Engineer: The target is a bacterial putative zinc ribbon domain-containing protein, and the site mixes helices and loops, with oily side chains among polar and charged ones. A binder has to displace water there without leaving polar groups unsatisfied. Ours is a nanobody, numbered sequentially along its chain.

Target sequence: MHNNTCLACGMPLNDKSDFGMKNEQGSFCKHCITPDQKVKSCEEIFNGGVQFFMTAIPGTEKNFAERIVRKNMNNLPYWKKNKSLCLKGAIATDKEFQEILSKLG

Starting nanobody: EVQLVESGGGLVQAGGSLRLFCAASGFIPDYSSDAWLRQAPGKRREWVALILYDGKTFYAKSVKDRFTISRDNAKNTVSLQMNSLKPEDTAIYFCAKIAFMVLSISLSWGQGTQVTVSS

Computed backbone of the complex, before any changes:
């Protein structure tokens, strides 16, 4: 059985403090919801992810972070269903993804 | 939180084979990739094998064509088949589960299993 996860970013929702909203489509974490309880735009979530990876993995250039986030968001059914221009562009290659994984080891 | 437990280590003669297992339990993130790493005495931990969330595999040059990583999603296990073992393969072997989400990274490690290859 699939763990409860945020439809917009894939974050596991293990704790009540992780939840932002639930609707007919499913659940969303607090980071993906506006203060007035709407799902953030594709651009807002994309830019948040880019800043996260640049901070979390020092030395990560913006263009590389963008390719990683684009790949990750395009893998989510929520964004596949809601085709968005914000996710058009190059995605990380398997080799690039492998390289960043090796830096975390 | 995902928890990882390695097993299958032991003593084996050079040229022999061994199969390691990594059992995952708890909350397993979507789009997880799995890796095996090893650490020999006095050396840095090194990457050995990787299986991506989509099933593509990659290997360190030192083990390519001798080791095979595989994953059984029904059993939540990842394995490493190690053939043609050499004394240089002696190490503690660790499994890791990694998920790159949009706004976070999930990384979990096992505690390791010893592999010793005698000549």
């Amino acid at each position: 059985m699939h763990n409860n996860t945020c439809l917009a970013c894939g974050m596991p929702l293990n704790d009540k403090s992780d939840f932002g909203m639930k609707n007919e489509q499913g659940s969303f974490c607090k980071h993906c919801i506006t203060p007035d309880q709407k799902v953030k735009s594709c651009e807002e979530i994309f830019n948040g992810g880019v800043q996260f990876f640049m901070t979390a993995i020092p030395g990560t250039e913006k263009n590389f972070a963008e390719r990683i986030v684009r790949k990750n968001m395009n893998n989510l059914p929520y964004w596949k269903k809601n085709k968005s221009l914000c996710l058009k562009g190059a995605i990380a290659t398997d080799k690039e993804f492998q390289e960043i994984l090796s830096k975390l080891g | 939180e995902v928890q990882l437990v390695e097993s299958g280590g032991g003593l084996v003669q050079a040229g022999g084979s061994l199969r390691l297992f990594c059992a995952a339990s708890g909350f397993i993130p979507d789009y997880s990739s799995d890796a095996w790493l090893r650490q020999a005495p006095g050396k840095r931990r090194e990457w050995v094998a990787l299986i991506l969330y989509d099933g593509k595999t990659f290997y360190a040059k030192s083990v390519k064509d001798r080791f095979t990583i595989s994953r059984d999603n029904a059993k939540n296990t990842v394995s490493l088949q190690m053939n043609s073992l050499k004394p240089e393969d002696t190490a503690i072997y660790f499994c890791a589960k990694i998920a790159f989400m949009v706004l976070s990274i999930s990384l979990s490690w096992g505690q390791g299993t010893q592999v010793t290859v005698s000549s």

Analyst: The structures and binding changes discussed here all come from computer prediction, not from laboratory measurement. Each mutant is compared with the parent sequence, meaning the best design so far.

Engineer: Evaluate Y31F, in the nanobody's CDR1: better binder, worse binder, or equivalent?

Analyst: The starting design has no reliable pose, so the tyrosine's partners are unknown. The mutant is predicted to be equivalent, and the parent sequence stays. Removing the hydroxyl leaves the placement uncertain.

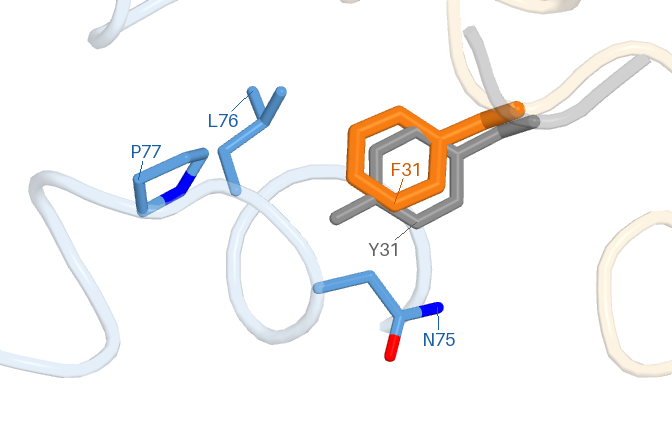
Y31F is shown with target N75, L76 and P77, with the old side chain gray, the new one orange and target residues blue. These views use one predicted model apiece and draw its polar contacts as dashes; the description keeps to bonds found in a majority of the models.

Engineer: Estimate whether L50Q, in CDR2, improves, impairs, or maintains binding.

Analyst: The leucine has no dependable contacts to go on. The mutation likely maintains predicted binding and is not kept. The polar amide brings no settled pose.

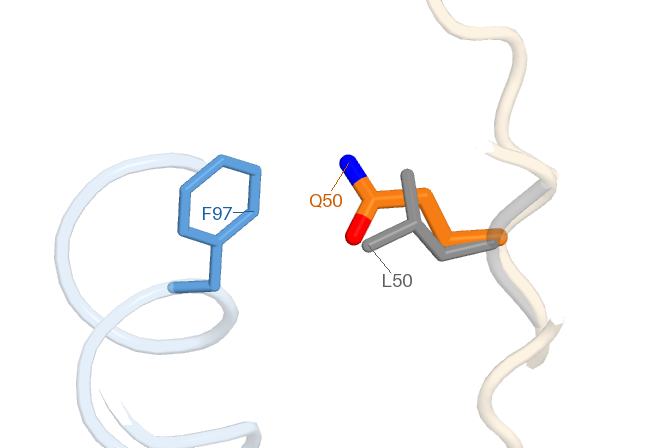
L50Q is shown with target F97, with the old binder laid onto the new pose.

Engineer: What is the net effect of L50Y?

Analyst: Replacing the same unplaced leucine has no net effect on computed binding, so leucine stays. The pose is unresolved with an aromatic ring too, which leaves this position's preferences unclear.

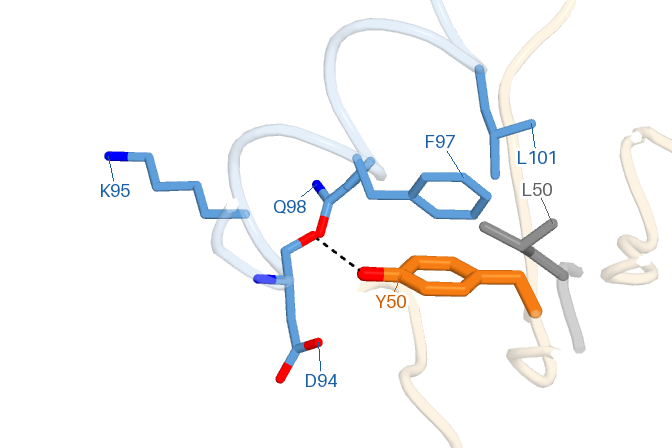
L50Y is shown with target D94, K95, F97, Q98 and L101.

Engineer: How does V102M, in CDR3, affect the thermodynamic favourability of binding?

Analyst: The valine's partners cannot be assigned. Predicted favourability goes down, and valine is retained. The methionine mutant also lacks a trustworthy pose, so contacts cannot explain the loss.

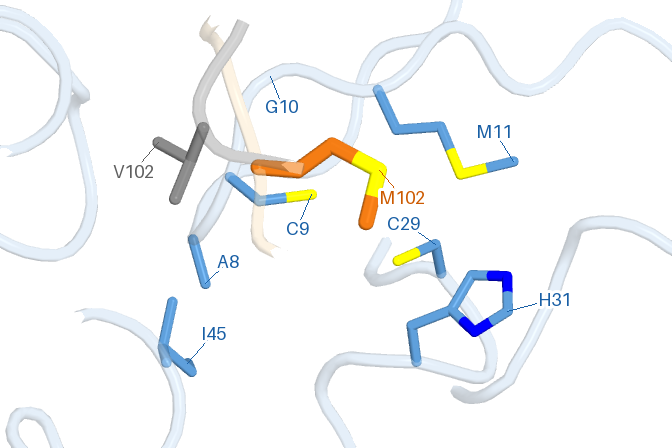
V102M is shown with target residues including C9, G10, M11 and I45.

Engineer: Would you expect F100L, in CDR3, to loosen the binder's hold?

Analyst: The phenylalanine's contacts are likewise unknown. No, the predicted hold tightens, and this mutant becomes the parent sequence. A credible pose appears, with binder L100 against target F53, F97, L101 and L104. Leucine probably fits this hydrophobic patch more easily than the larger, rigid ring.

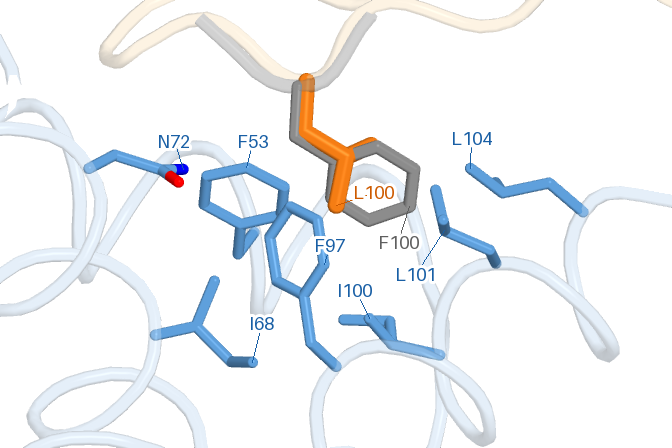
F100L is shown with target residues including F53, F97, L101 and L104.

Engineer: Can I order Y31F on this background without worrying about losing binding?

Analyst: Binder Y31 now grazes target N75, L76 and P77. Yes, binding is predicted to improve, and the mutation is carried forward. The phenylalanine rests against target N75, while binder V102 gains contact with target N72. Without its hydroxyl, the ring may settle closer. The same mutation was neutral earlier, suggesting that its benefit depends on the rest of the interface being seated.

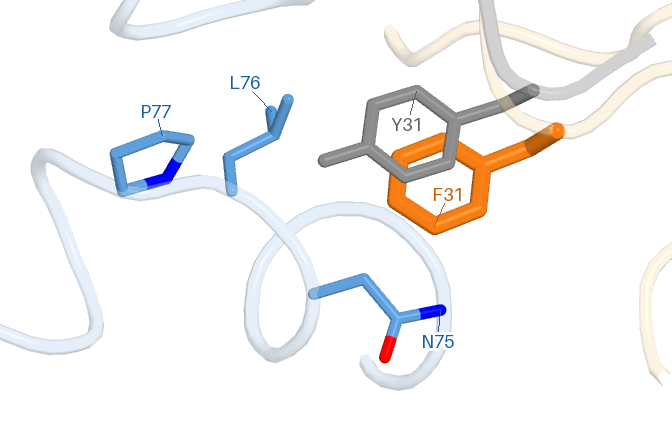
Y31F is shown with target N75, L76 and P77.

Engineer: Is S33W, in CDR1, a better binder, a worse one, or equivalent?

Analyst: The serine lies just within reach of target F97 and L101. The mutant is a far worse binder in the prediction and is set aside. It can no longer be placed reliably, perhaps because the indole needs more room than this spot offers.

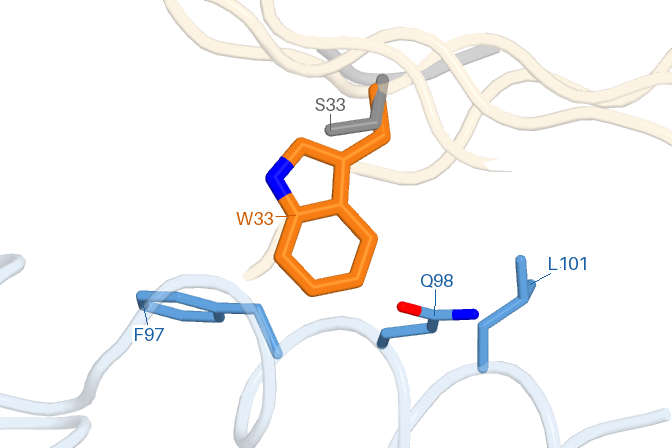
S33W is shown with target F97, Q98 and L101.

Engineer: Is F58Y, in CDR2, likely to improve, impair, or maintain binding?

Analyst: The phenylalanine lies against target D94, K95 and Q98. The mutation likely impairs binding as modelled, so it is dropped. Tyrosine touches target D94 and Q98 and hydrogen-bonds to the aspartate, but loses K95. Other contacts shift too: binder F31 trades target N75 for L76 and P77, and binder Y53 leaves target K71. The new bond may come at the cost of the wider fit.

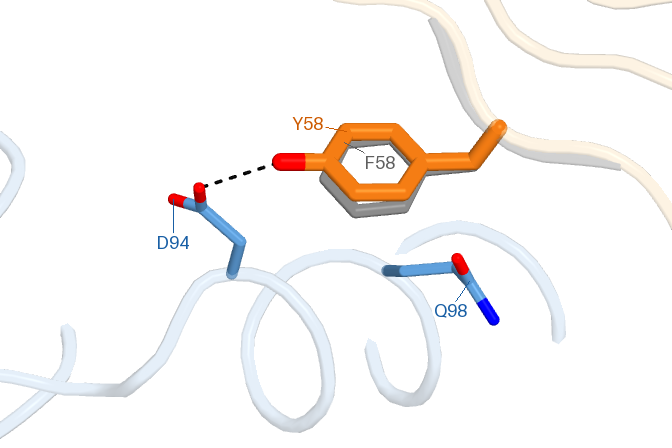
F58Y is shown with target D94 and Q98, with the old binder laid onto the new pose.

Engineer: What is the net effect when the parent sequence takes M101F, in CDR3?

Analyst: The methionine contacts G10 and P12 in a target loop. A net gain in binding is predicted, and the mutation is kept. Phenylalanine holds both contacts and adds target M11. Its broad face may cover the loop well enough to outweigh the losses elsewhere: binder F27's contact with target T5, binder K56's salt bridge to target D94, and binder L100's backbone hydrogen bond to target N72.

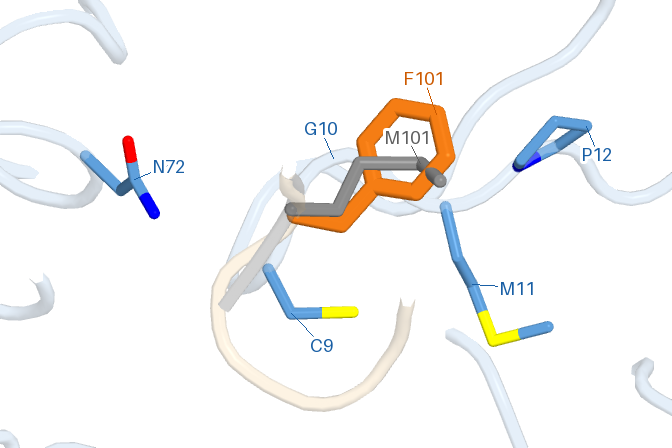
M101F is shown with target C9, G10, M11, P12 and N72.

Engineer: How is the favourability of binding affected by D54N, in CDR2?

Analyst: The aspartate sits close to another negative charge, target D94. Computed favourability goes up, and the mutation joins the parent sequence. Asparagine hydrogen-bonds to target D94, although binder K56 loses touch with that residue. The likely benefit is that a repelling charge gives way to a hydrogen-bond donor of nearly the same shape.

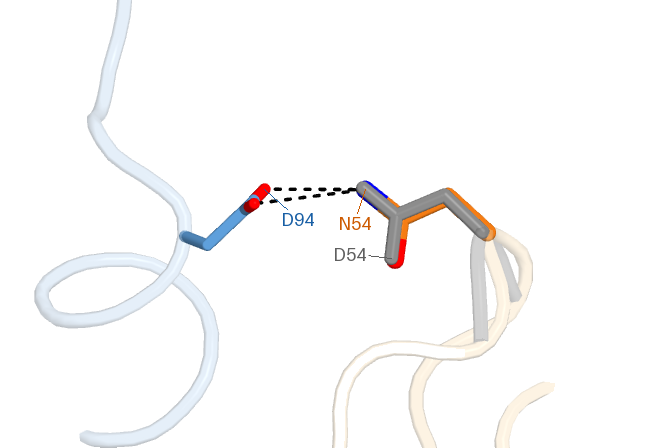
D54N is shown with target D94.

Engineer: Would you expect V102M to loosen the hold of this parent sequence?

Analyst: The valine now nestles against target C9, N72 and M73, and its backbone hydrogen-bonds to that of C9. Yes, the predicted hold loosens greatly, so valine stays. Methionine reaches target I45 and V69 but gives up N72 and the backbone bond, while neighbouring binder L103 loses target C9 and G48. The longer side chain probably pushes CDR3 out of alignment.

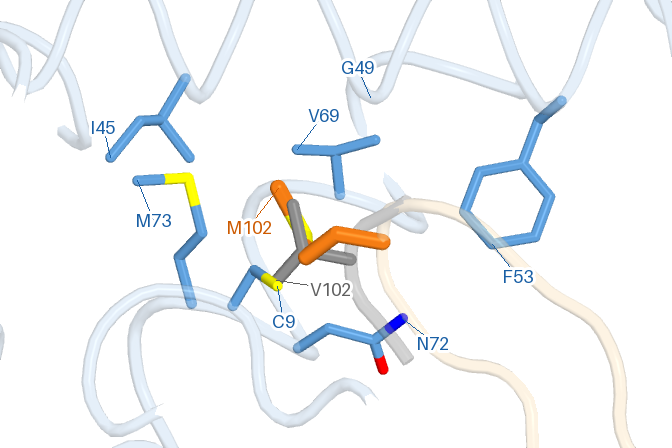
V102M is shown with target residues including C9, I45, V69, N72 and M73.

Engineer: Can I order S33L without losing binding?

Analyst: The serine only brushes target F97 and L101. No, binding is expected to drop sharply, and the parent sequence stands. Leucine makes just a glancing contact with target F97, and binder L52 loses its packing against that ring. The added bulk seems to disturb a neighbour while contributing little itself.

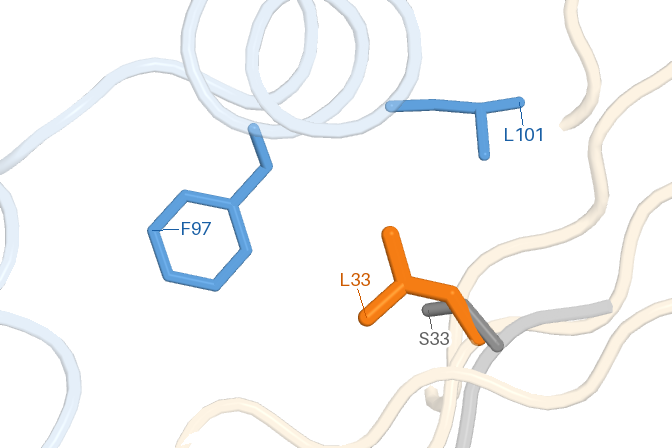
S33L is shown with target F97 and L101.

Engineer: Evaluate F31L: better, worse, or equivalent?

Analyst: The phenylalanine leans on target N75. Predicted binding is equivalent, so phenylalanine remains. Leucine scarcely reaches that asparagine, but binder F27 picks up target N14 and binder L37 picks up target G105, which may compensate.

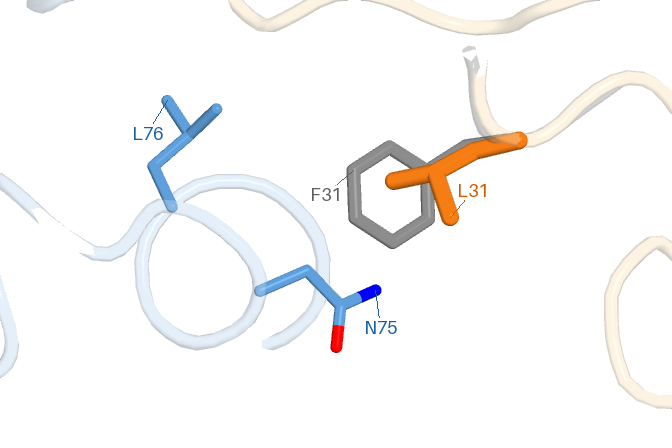
F31L is shown with target N75 and L76.

Engineer: Estimate whether I105E, in CDR3, improves, impairs, or maintains binding.

Analyst: The isoleucine sits against target F52, F53 and L104. The mutation is predicted to impair binding severely and is discarded. No dependable pose remains. A plausible cause is the cost of stripping water from a carboxylate among hydrophobic side chains that cannot balance its charge.

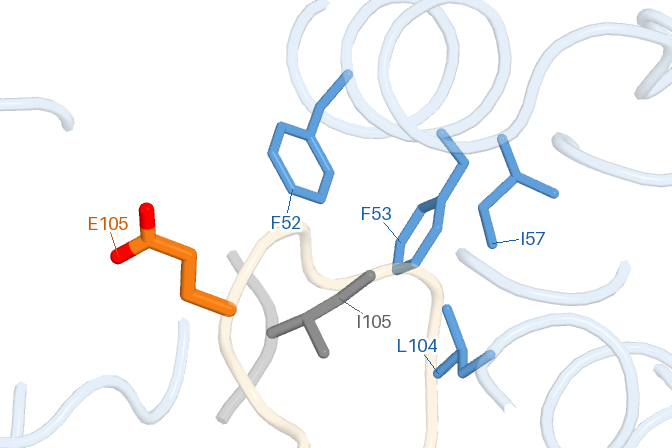
I105E is shown with target F52, F53, I57 and L104, with the mutant laid onto the earlier design's pose.

Engineer: What net effect does S33R have?

Analyst: Again, the serine lightly contacts target F97 and L101. The prediction is a large net loss in binding, so serine stays. With arginine, the pose becomes uncertain. Its charge may contribute, but tryptophan and leucine also do badly, making size the likeliest shared problem.

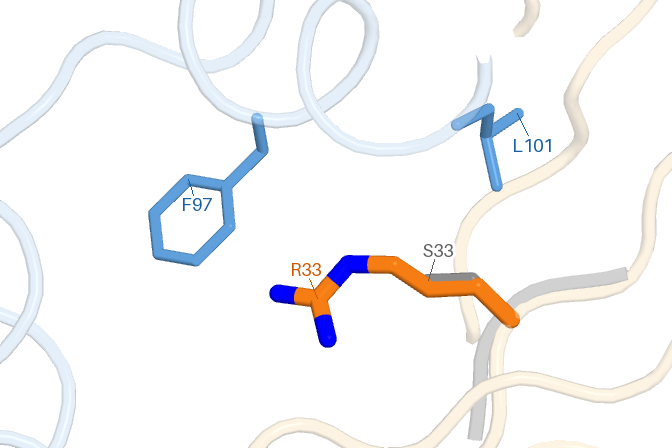
S33R is shown with target F97 and L101.

Engineer: What happens to the favourability of binding with Y53W, in CDR2?

Analyst: The tyrosine contacts target K71, N75 and F97 and hydrogen-bonds to N75. Modelled favourability goes down, and the mutation is not kept. Tryptophan retains only the packing against target N75. Binder L52 also loses target F97, though binder F27 gains target N14. The indole apparently cannot reproduce the phenol's combination of shape and hydrogen bonding.

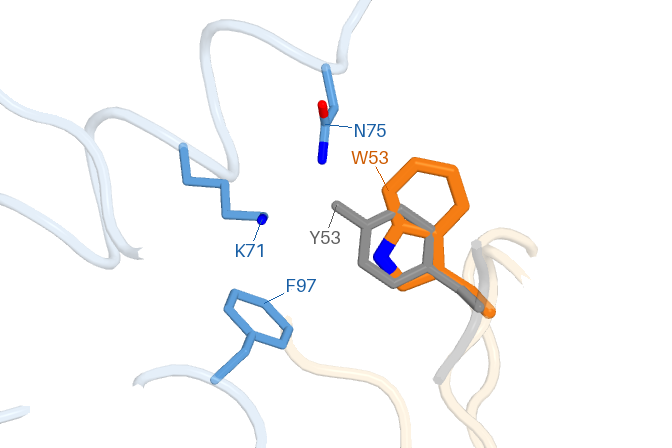
Y53W is shown with target K71, N75 and F97.

Engineer: Would F58N loosen the binder's hold?

Analyst: The phenylalanine spans target D94, K95 and Q98. Yes, the hold is predicted to loosen, so the parent sequence is unchanged. Asparagine touches only target Q98, to which it hydrogen-bonds. That bond, even with new packing by binder L52 and K56, seems not to replace the ring's coverage.

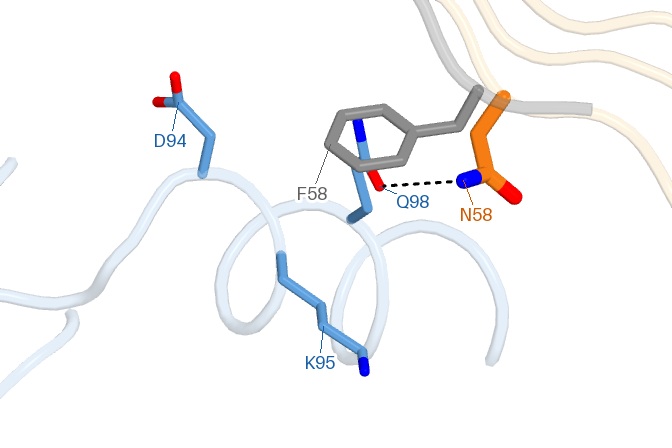
F58N is shown with target D94, K95 and Q98.

Engineer: Can I order F58Q and expect to keep binding?

Analyst: It replaces the same ring across target D94, K95 and Q98. No, predicted binding drops, and phenylalanine stays. Glutamine contacts only target Q98, although binder Y53 gains a hydrogen bond to target K71 and binder K56 meets target D94. Tyrosine, asparagine and glutamine all lose target K95, suggesting that packing along this stretch of helix matters more than added polar bonds.

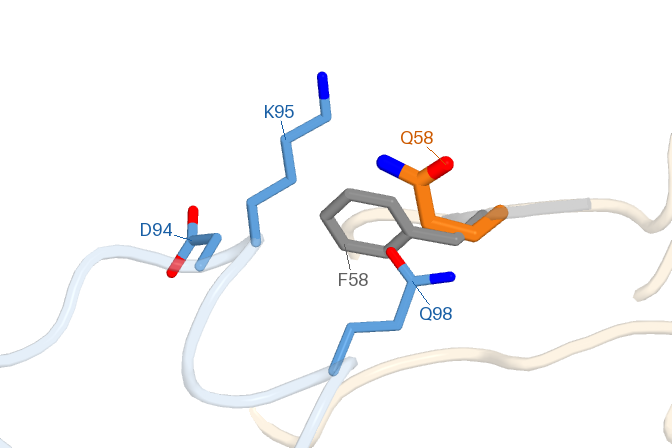
F58Q is shown with target D94, K95 and Q98.

Engineer: Which design is best overall?

Analyst: The one carrying Y31F, D54N, F100L and M101F. It is predicted to bind far better than the start, with a confidently modelled interface.

Final nanobody: EVQLVESGGGLVQAGGSLRLFCAASGFIPDFSSDAWLRQAPGKRREWVALILYNGKTFYAKSVKDRFTISRDNAKNTVSLQMNSLKPEDTAIYFCAKIALFVLSISLSWGQGTQVTVSS

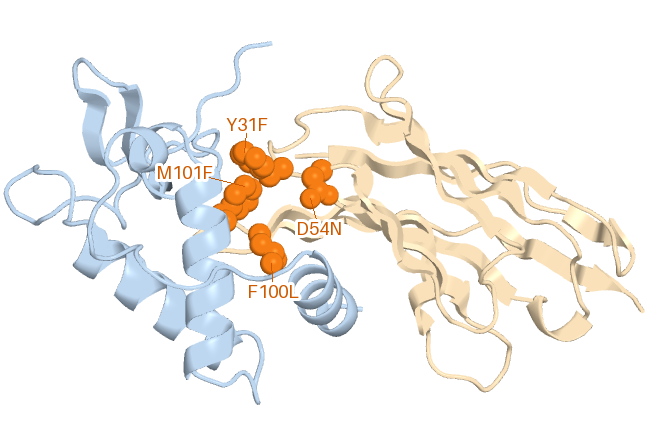
The whole final complex is shown with the target pale blue, the binder pale orange and the side chains that differ from the start as orange spheres.

Engineer: What does this target want from a binder?

Analyst: The predictions favor a hydrophobic CDR3 with closely matched side-chain sizes. Binder L100 and I105 together cover target F52, F53, F97, L101 and L104. Binder F101 lays a ring against the target loop from G10 to P12, while compact V102 makes a backbone bond to target C9, with binder L103 packing alongside.

In CDR2, they favor tyrosine at binder position 53 to hydrogen-bond with target N75, a neutral amide at 54 facing target D94, and phenylalanine at 58 across target D94, K95 and Q98. In CDR1, position 31 does about equally well with phenylalanine or leucine, and position 33 is best left as a small serine.

The things to avoid in the binder are bulk at 33, negative charge at 54 or 105, more polar replacements at 58, and the larger alternatives of tryptophan at 53, phenylalanine at 100 and methionine at 102. In these predictions, a new hydrogen bond appears to help only when the surrounding packing largely survives.